A lone tryptophan sat among the residues of the binding site, on a strand near a helix rich in polar and charged side chains. The site belonged to TsaE, a tRNA threonylcarbamoyladenosine biosynthesis protein from Candidatus Hepatoplasma crinochetorum, and the binder was an antibody Fv. All structures and binding outcomes described here were computed, and none was measured.

Target sequence: MINKAIANNEFETEKIGKDLIVNFPENKLIIIIGEIGSGKTVLVKGIAKELGISDIVNSPTFSIKKTYKNLVHYDLYFATKKQLSINEFNALIAEDLVDNYVVIEWGDNLLLKDIKNFLKVNITVQKNQKRNIKWKLKGN

Starting Fv: VH: QVQLVQSGAEMKKPGASVKVSCKASGYTSDNYNLHWVRQAPGQGLEWMGWITSDKLMINYAQKFQDWVTMTRDTSINTAYMELRLRSDDTAVYYCARRFVKREPIKKVDWGQGTLVTVSS VL: DIQMTQSPSFLSASVGDRVTITCRASQGFEKSPAWYQQKPGKAPKLLIYAGENLARGVPSRFGGSGSGTEFTLTISSLQPEDFATYYCQQRGQPDITFGPGTKVEIK

Co-folded model of the target and the binder:
């Protein structure tokens, strides 16, 4: 299955985040990969809105993790860029998945051996400033 | 009542393209995916892909990803399937609307089908 | 990719018979499948969603059941209007994957 979207602006990026939740309700783990400013947190805002979260959604870059009613939002930027081991978060992520959606920015090096299904989302910025958003179902 | 009305039958040669339309009557604010499904004579149903109602997400079946282009014109509530034809692409092409409101899918609306005949 | 089979591919039955159609998935069903009925020259019609739930307007003689790698469609007392081809449909992903079909004909 080939999955892609082009977002012309942040509003469409946010809508794609909502569409991911609507179309993949069983994939509660979502790993978002992209460069700084690519729109990862905008995608998370759409995800959060579809889950009924009215809170202001900002990336937890310094705190690493922020918990909402049914969503846990990770940002592993500093762990990744400071070359810290991020595999120590595997058990915490698995625990959070019991009752929550888990969205992880900068989680491209995580190894989650017991997760049957998760979404891996790649955001790239095109020359015309549009966002190419691709997703792939990962697991068995 | 919601109806999906497809464009009429077409006769084409191998190498030509066909663009089949599917117009939805009536309004809904619910999220849905528009699917394309084909059926060759005497054969089973073959899923080709879906496009979201907001046209932002498109999913092609792997078999069709280089052959088919799915688009929507939301201003006229019309979806399109364009296929670059081979000699074995003679089939009835259906559009189907499946509402994606959490779970489960309780209703599927189908178009009447469009016969595309490919002859050399 | 889930490979799906249906058995039998063809059956001949009389009005009033109990009919059972089986759908199998090679790696199991993540979600319970849907079942469709198709008559010649017509678009398919949804009968069962999520393995066991009757779609609106579907007679109670139709039933779905199963788990794991195998699901069945049962028609408890076959009626003249039930002679058709029946397809199971995979629901574990947002895409549609249909079984090969089971044709039910009059004996």
């Amino acid at each position: 299955m080939i999955n892609k979207a082009i977002a012309n602006n942040e509003f469409e990026t946010e809508k794609i985040g909502k569409d991911l939740i609507v179309n993949f309700p069983e994939n509660k783990l979502i790993i978002i990969i992209g460069e700084i400013g690519s729109g990862k947190t905008v995608l998370v805002k759409g995800i959060a809105k579809e889950l009924g979260i009215s809170d202001i959604v900002n990336s937890p870059t310094f705190s690493i993790k922020k918990t909402y009613k049914n969503l846990v939002h990770y940002d592993l930027y500093f762990a990744t860029k400071k070359q810290l081991s991020i595999n120590e978060f595997n058990a915490l992520i698995a625990e959070d998945l019991v009752d929550n959606y888990v969205v992880i920015e900068w989680g491209d090096n995580l190894l989650l051996k017991d997760i049957k299904n998760f979404l891996k989302v790649n955001i790239t910025v095109q020359k015309n400033q549009k966002r190419n958003i691709k997703w792939k179902l990962k697991g068995n | 009542q919601v109806q999906l009305v497809q464009s009429g039958a077409e006769m084409k040669k191998p190498g030509a393209s066909v663009k089949v339309s599917c117009k939805a009557s009536g309004y809904t604010s619910d999220n849905y995916n528009l699917h394309w499904v084909r059926q060759a004579p005497g054969q089973g149903l073959e899923w080709m892909g879906w496009i979201t109602s907001d046209k932002l997400m498109i999913n092609y079946a792997q078999k069709f990803q280089d052959w088919v282009t799915m688009t929507r014109d939301t201003s006229i509530n019309t979806a399109y399937m364009e296929l670059r034809l081979r000699s074995d692409d003679t089939a009835v092409y259906y559009c189907a609307r499946r509402f994606v409101k959490r779970e489960p899918i309780k209703k599927v609306d189908w178009g009447q089908g469009t016969l595309v005949t490919v002859s050399s | 990719d889930i490979q799906m089979t249906q058995s039998p591919s063809f059956l001949s039955a009389s009005v009033g018979d109990r009919v059972t159609i089986t759908c199998r998935a090679s790696q199991g069903f993540e979600k319970s499948p849907a079942w469709y009925q198709q008559k010649p020259g017509k678009a398919p019609k949804l009968l069962i969603y999520a393995g066991e739930n009757l779609a609106r307007g579907v007679p109670s003689r139709f039933g779905g059941s199963g788990s794991g790698t195998e699901f069945t469609l049962t028609i408890s007392s076959l009626q003249p209007e039930d002679f058709a081809t029946y397809y199971c449909q995979q629901r574990g992903q947002p895409d549609i994957t249909f079984g090969p079909g089971t044709k039910v004909e009059i004996k």

Numbering runs sequentially along each chain. Binder residues carry the prefix VH or VL, and all others belong to the target.

At the start, CDR-H2 lay against the target's first helix, with VH Leu56 on Glu12, Lys15 and Ile16, and VH Met57 on Asp19 and Trp135. VH Asn33, VH Trp50 and VH Val100 gathered around Asn23, while VL Lys31 formed a salt bridge with Glu26. Each mutant was made from, and compared with, the best design so far, called the incumbent.

Following VH Leu56Lys, VH Ile58Trp and VL Gln93His, the Fv was predicted to bind far less tightly. A charge replaced the leucine on the helix, and aromatic rings replaced residues that had only grazed the N-terminal strand and Leu137. The mutant could not be placed reliably, and the blame could not be divided.

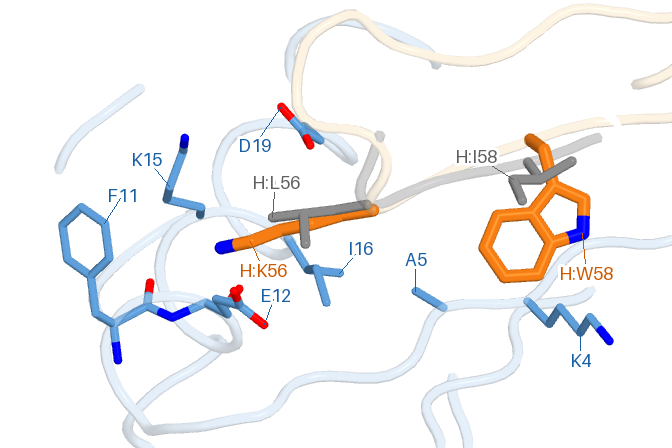
VH Leu56Lys and VH Ile58Trp are overlaid on the earlier pose near Lys4, Glu12, Lys15 and Ile16, with old side chains gray, new ones orange and target residues blue. Each close-up shows one of several predicted models, with close polar atoms joined by dashes; the description keeps to bonds found in a majority of the models.

Predicted binding after VL Glu30Tyr remained comparable, and the incumbent stayed. The CDR-L1 glutamate had hydrogen-bonded to Asn117, whereas tyrosine found no lasting partner, suggesting that this bond was dispensable.

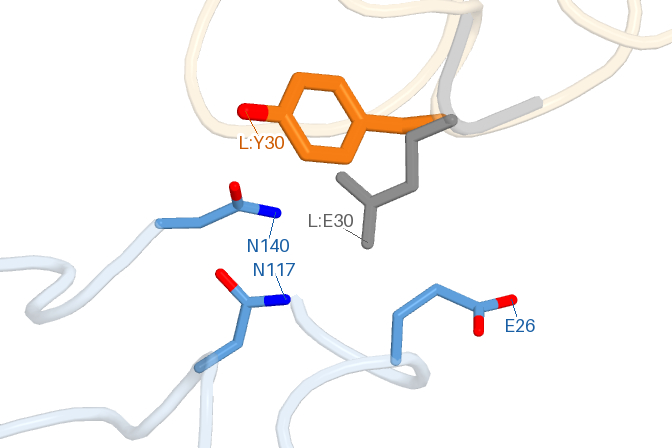
VL Glu30Tyr is shown with Glu26, Asn117 and Asn140.

Together, VH Leu56Ile, VH Arg102Asn and VL Gln93Leu were expected to weaken the complex greatly. No dependable binding geometry emerged. The arginine and glutamine had only brushed the target, which made the packed leucine the natural suspect, although this mutant could not establish that.

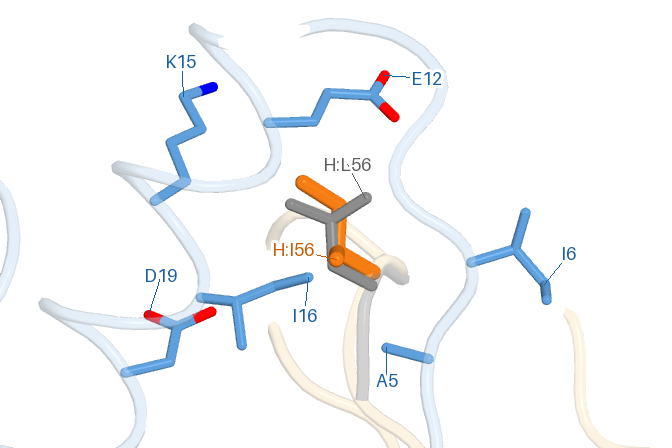
VH Leu56Ile is shown with Glu12, Lys15 and Ile16.

With VH Ile58Lys, the Fv was predicted to bind about as tightly as the incumbent. A glancing CDR-H2 contact with Ile2, Asn3 and Lys4 became a backbone-to-backbone hydrogen bond with Lys4. The new bond brought no evident advantage, and the mutation was dropped.

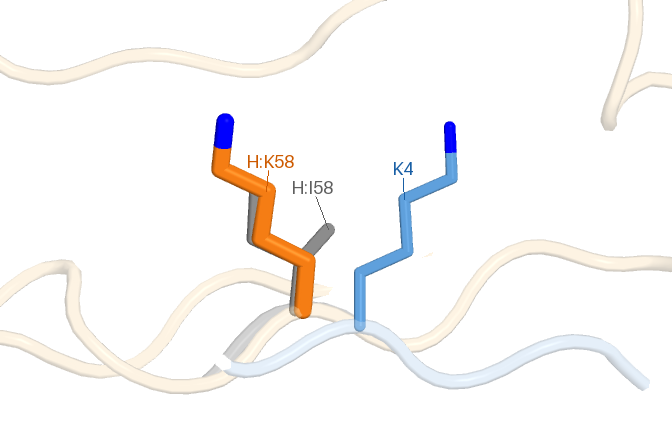
VH Ile58Lys is shown beside Lys4.

Modelled binding after VH Leu56Asn deteriorated sharply. Leucine had rested on Ile16 and against Glu12 and Lys15, whose charged tips sit on hydrocarbon stems. Asparagine is similarly branched but polar, and probably suited that surface poorly. No trustworthy complex was available to confirm this.

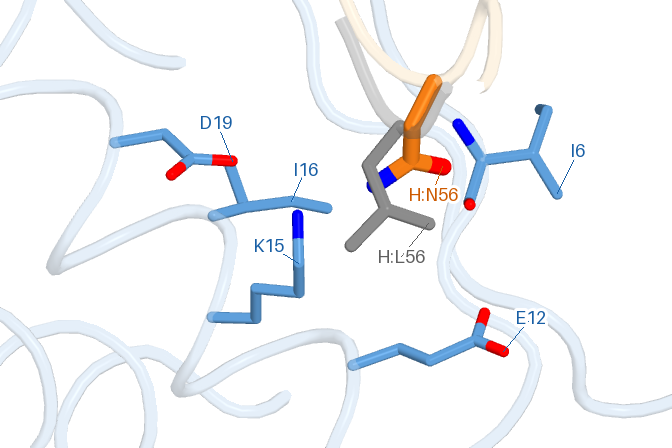
VH Leu56Asn is shown with Glu12, Lys15 and Ile16.

VH Val100Arg was expected to weaken the complex severely. The compact CDR-H3 valine had lain against Val22 and Asn23, and with arginine the Fv found no convincing placement. A long, charged side chain may have been hard to accommodate there.

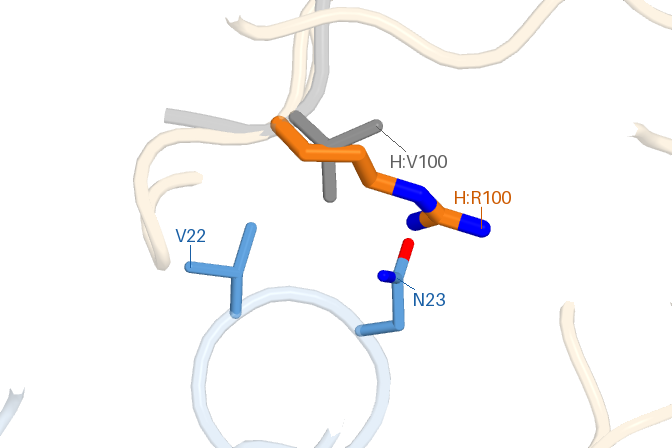
VH Val100Arg is shown with Val22 and Asn23.

Following VH Ile58Gln, the Fv was predicted to bind more tightly, and this mutant became the incumbent. Where isoleucine had skimmed the N-terminal strand, glutamine made a main-chain hydrogen bond with Lys4. Lysine had made the same bond without benefit, so the bond alone did not explain the gain. Perhaps a neutral side chain was easier to hold near Lys4 than another positive charge.

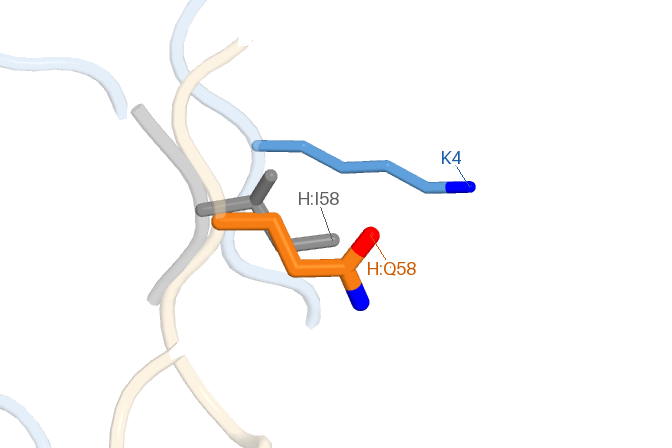
VH Ile58Gln is shown beside Lys4.

Computed binding after VH Leu56Ile alone deteriorated greatly. The fit against Glu12, Lys15 and Ile16 gave way to an uncertain placement of the whole Fv. Isoleucine matches leucine in size and hydrophobicity but branches nearer the backbone, so shape appeared to matter here.

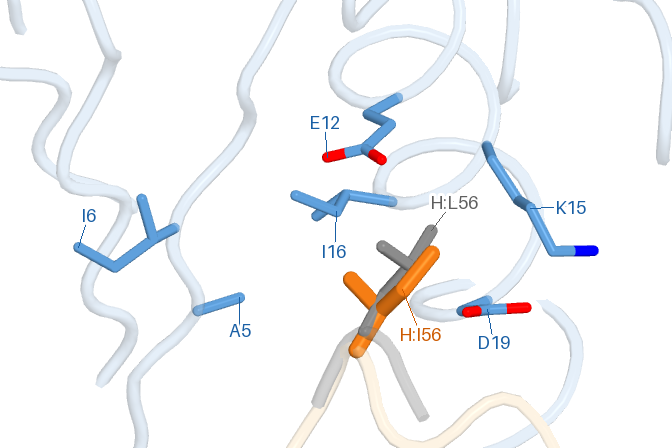
VH Leu56Ile is shown with Ile6, Glu12, Lys15 and Ile16.

The combination of VH Asn33Asp, VH Arg102Lys and VL Gly92Asn was expected to leave the complex much weaker. In the incumbent, the asparagine hydrogen-bonded to Asn23, the arginine now formed a salt bridge with Glu50, and the glycine had no regular partner. Aspartate cannot donate a side-chain hydrogen bond as asparagine can, but without a reliable structure or separate mutants the cause remained open.

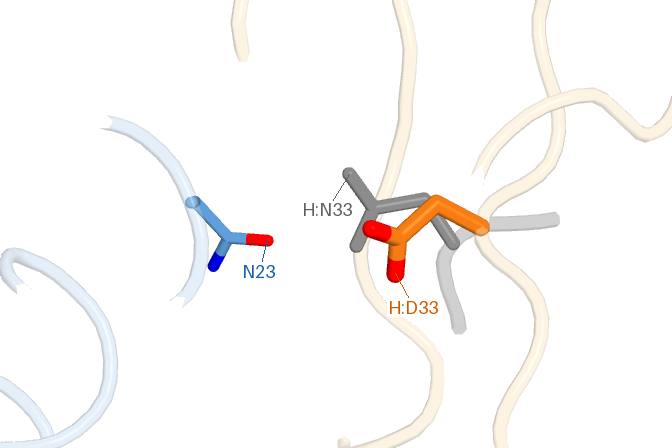
VH Asn33Asp is shown beside Asn23.

Following VH Asn31Tyr, VL Glu30Lys and VL Pro94Gly, the Fv was predicted to bind more tightly, and all three mutations entered the incumbent. In CDR-H1, tyrosine reached a helix that asparagine had not engaged, lying against Asp19 and Val22 and hydrogen-bonding to Asp19 and Asn23. VL position 30 had no stable contact just before or after the change. In CDR-L3, glycine kept only a trace of proline's packing against Met1, Phe24 and Leu137. Elsewhere, VH Met57 gained contact with Leu20, and VH Asn59 lost contact with Asn3. The tyrosine was a plausible contributor, but none of these mutations was tested alone.

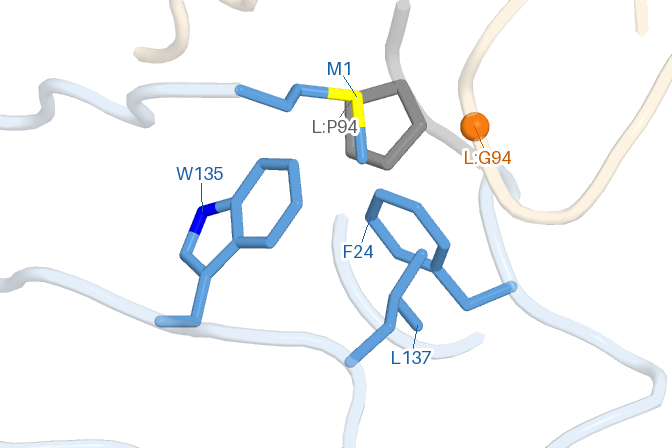
VL Pro94Gly is shown with Met1, Phe24, Trp135 and Leu137.

Predicted binding after VH Asp54Ser deteriorated. The CDR-H2 aspartate had leaned on Lys15 while sitting near the like-charged Asp19. Serine removed that apparent repulsion and hydrogen-bonded to Asp19, as VH Thr52 now did too. However, the Lys15 contact disappeared, along with the packing of VL Lys31 against Glu26. An acid beside Lys15 may have been worth more than the new bonds.

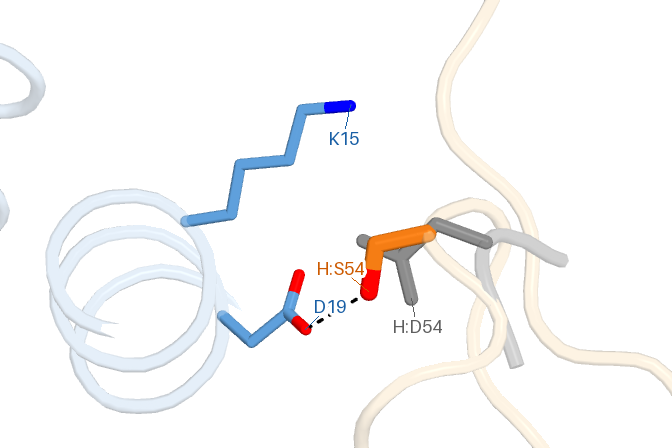
VH Asp54Ser is shown with Lys15 and Asp19.

Together, VH Tyr32Asp, VH Asp54Ser and VL Gln93Asn were expected to weaken the complex. Serine again traded Lys15 for a bond to Asp19, and VH position 32 stayed unengaged. VL Asn93 retained glutamine's hydrogen bond to Asn27 but exchanged Leu137 for Phe24 and Glu26. VH Tyr31 also gave up its bonds to Asp19 and Asn23 and engaged Glu50. The serine might have sufficed to explain the decline, given its effect alone.

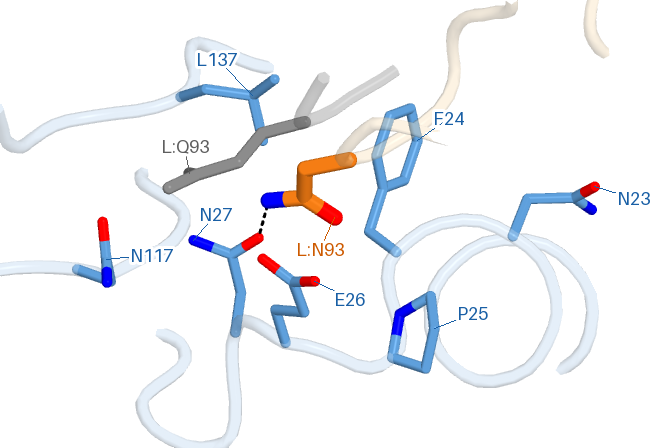
VL Gln93Asn is shown with Phe24, Glu26, Asn27 and Leu137.

With VL Gln93Asn alone, the Fv was predicted to bind about as tightly as the incumbent, which was retained. The shorter amide preserved both the Asn27 bond and the Leu137 contact. VH Tyr60 stopped packing against Ile2 at no apparent cost.

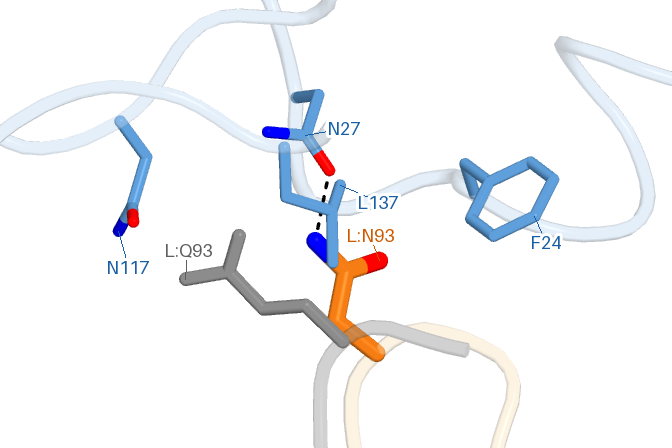
VL Gln93Asn is shown with Phe24, Asn27, Asn117 and Leu137.

Modelled binding after VH Asp30Glu, VL Glu52Ser and VL Gln93Asn remained comparable, and none was kept. The first two positions lacked persistent contacts in either form. VL Asn93 held Asn27 but lost Leu137, while VH Tyr60 and VL Lys31 lost their packing against Ile2 and Glu26, respectively. Those contacts therefore seemed expendable.

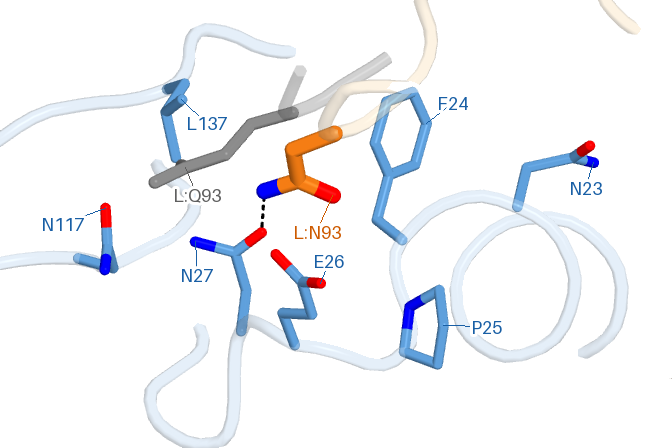
VL Gln93Asn is shown with Glu26, Asn27 and Leu137.

VH Tyr31Phe, VH Thr52Asn and VH Asn59Leu were expected to leave the strength of the complex about unchanged, and the incumbent stood. Phenylalanine stayed against Asp19 and Val22 without tyrosine's hydrogen bonds. VH Asn52 turned a faint contact into a bond to Asp19, and VH Leu59 touched Asn3 as well as Met1. The packing of VH Asp54 against Lys15 and of VH Tyr60 against Ile2 lapsed. Either the ring was sufficient at VH position 31, or gains and losses cancelled.

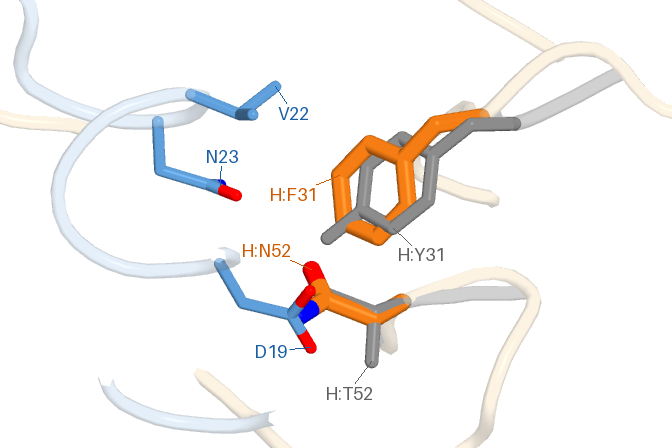
VH Tyr31Phe and VH Thr52Asn are shown with Asp19, Val22 and Asn23.

Following VH Asp54Gly, the Fv was predicted to bind far less tightly. Glycine lost the Lys15 contact without gaining serine's bond to Asp19, and VH Tyr60 no longer packed against Ile2. Losing the charge with no compensation, perhaps with a looser loop, could explain the larger penalty.

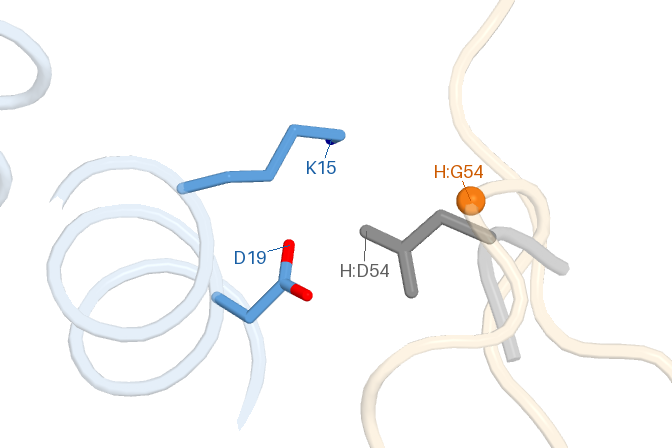
VH Asp54Gly is shown with Lys15 and Asp19.

Computed binding after VH Leu56Val, VH Asn59Asp and VL Asp95Phe deteriorated steeply. These mutations shortened the side chain on the helix and altered residues resting on Met1, leaving no credible bound arrangement. The result fitted the earlier sensitivity of VH Leu56, though valine's share was not isolated.

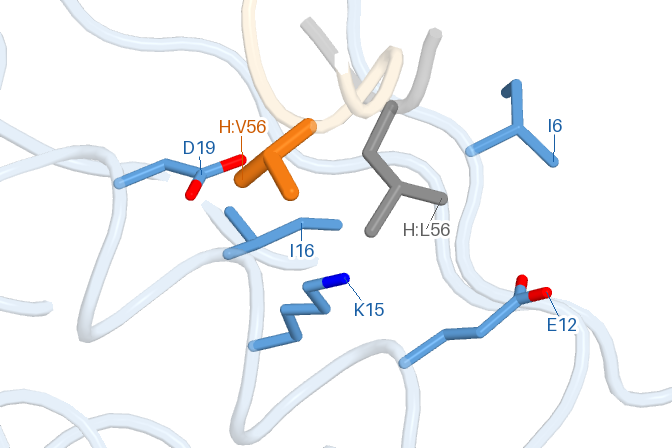
VH Leu56Val is overlaid on the earlier pose near Glu12, Lys15 and Ile16.

The best design overall carried VH Asn31Tyr, VH Ile58Gln, VL Glu30Lys and VL Pro94Gly. It was predicted to bind far better than the starting Fv, with moderate confidence in its interface.

Final Fv: VH: QVQLVQSGAEMKKPGASVKVSCKASGYTSDYYNLHWVRQAPGQGLEWMGWITSDKLMQNYAQKFQDWVTMTRDTSINTAYMELRLRSDDTAVYYCARRFVKREPIKKVDWGQGTLVTVSS VL: DIQMTQSPSFLSASVGDRVTITCRASQGFKKSPAWYQQKPGKAPKLLIYAGENLARGVPSRFGGSGSGTEFTLTISSLQPEDFATYYCQQRGQGDITFGPGTKVEIK

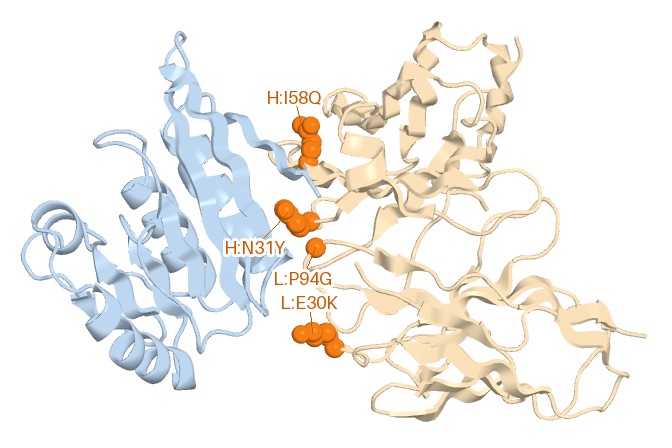
The final complex is shown with the target pale blue, the binder pale orange and side chains that differ from the start as orange spheres.

The predictions favored a binder anchored on the target's first helix through CDR-H2, with leucine specifically at VH 56 and aspartate at VH 54, despite nearby Asp19. They favored glutamine at VH 58, beside the N-terminal strand. The best design also placed an aromatic ring at VH 31 over Asp19 and Val22, kept VH Asn33 and VH Trp50 at Asn23, and set VH Met57 against Leu20 and Trp135, although their separate contributions were untested. VL 30 tolerated varied side chains, and VL 93 accepted either amide. The predictions argued against polar or beta-branched residues at VH 56, serine or glycine at VH 54, and arginine in place of valine at VH 100.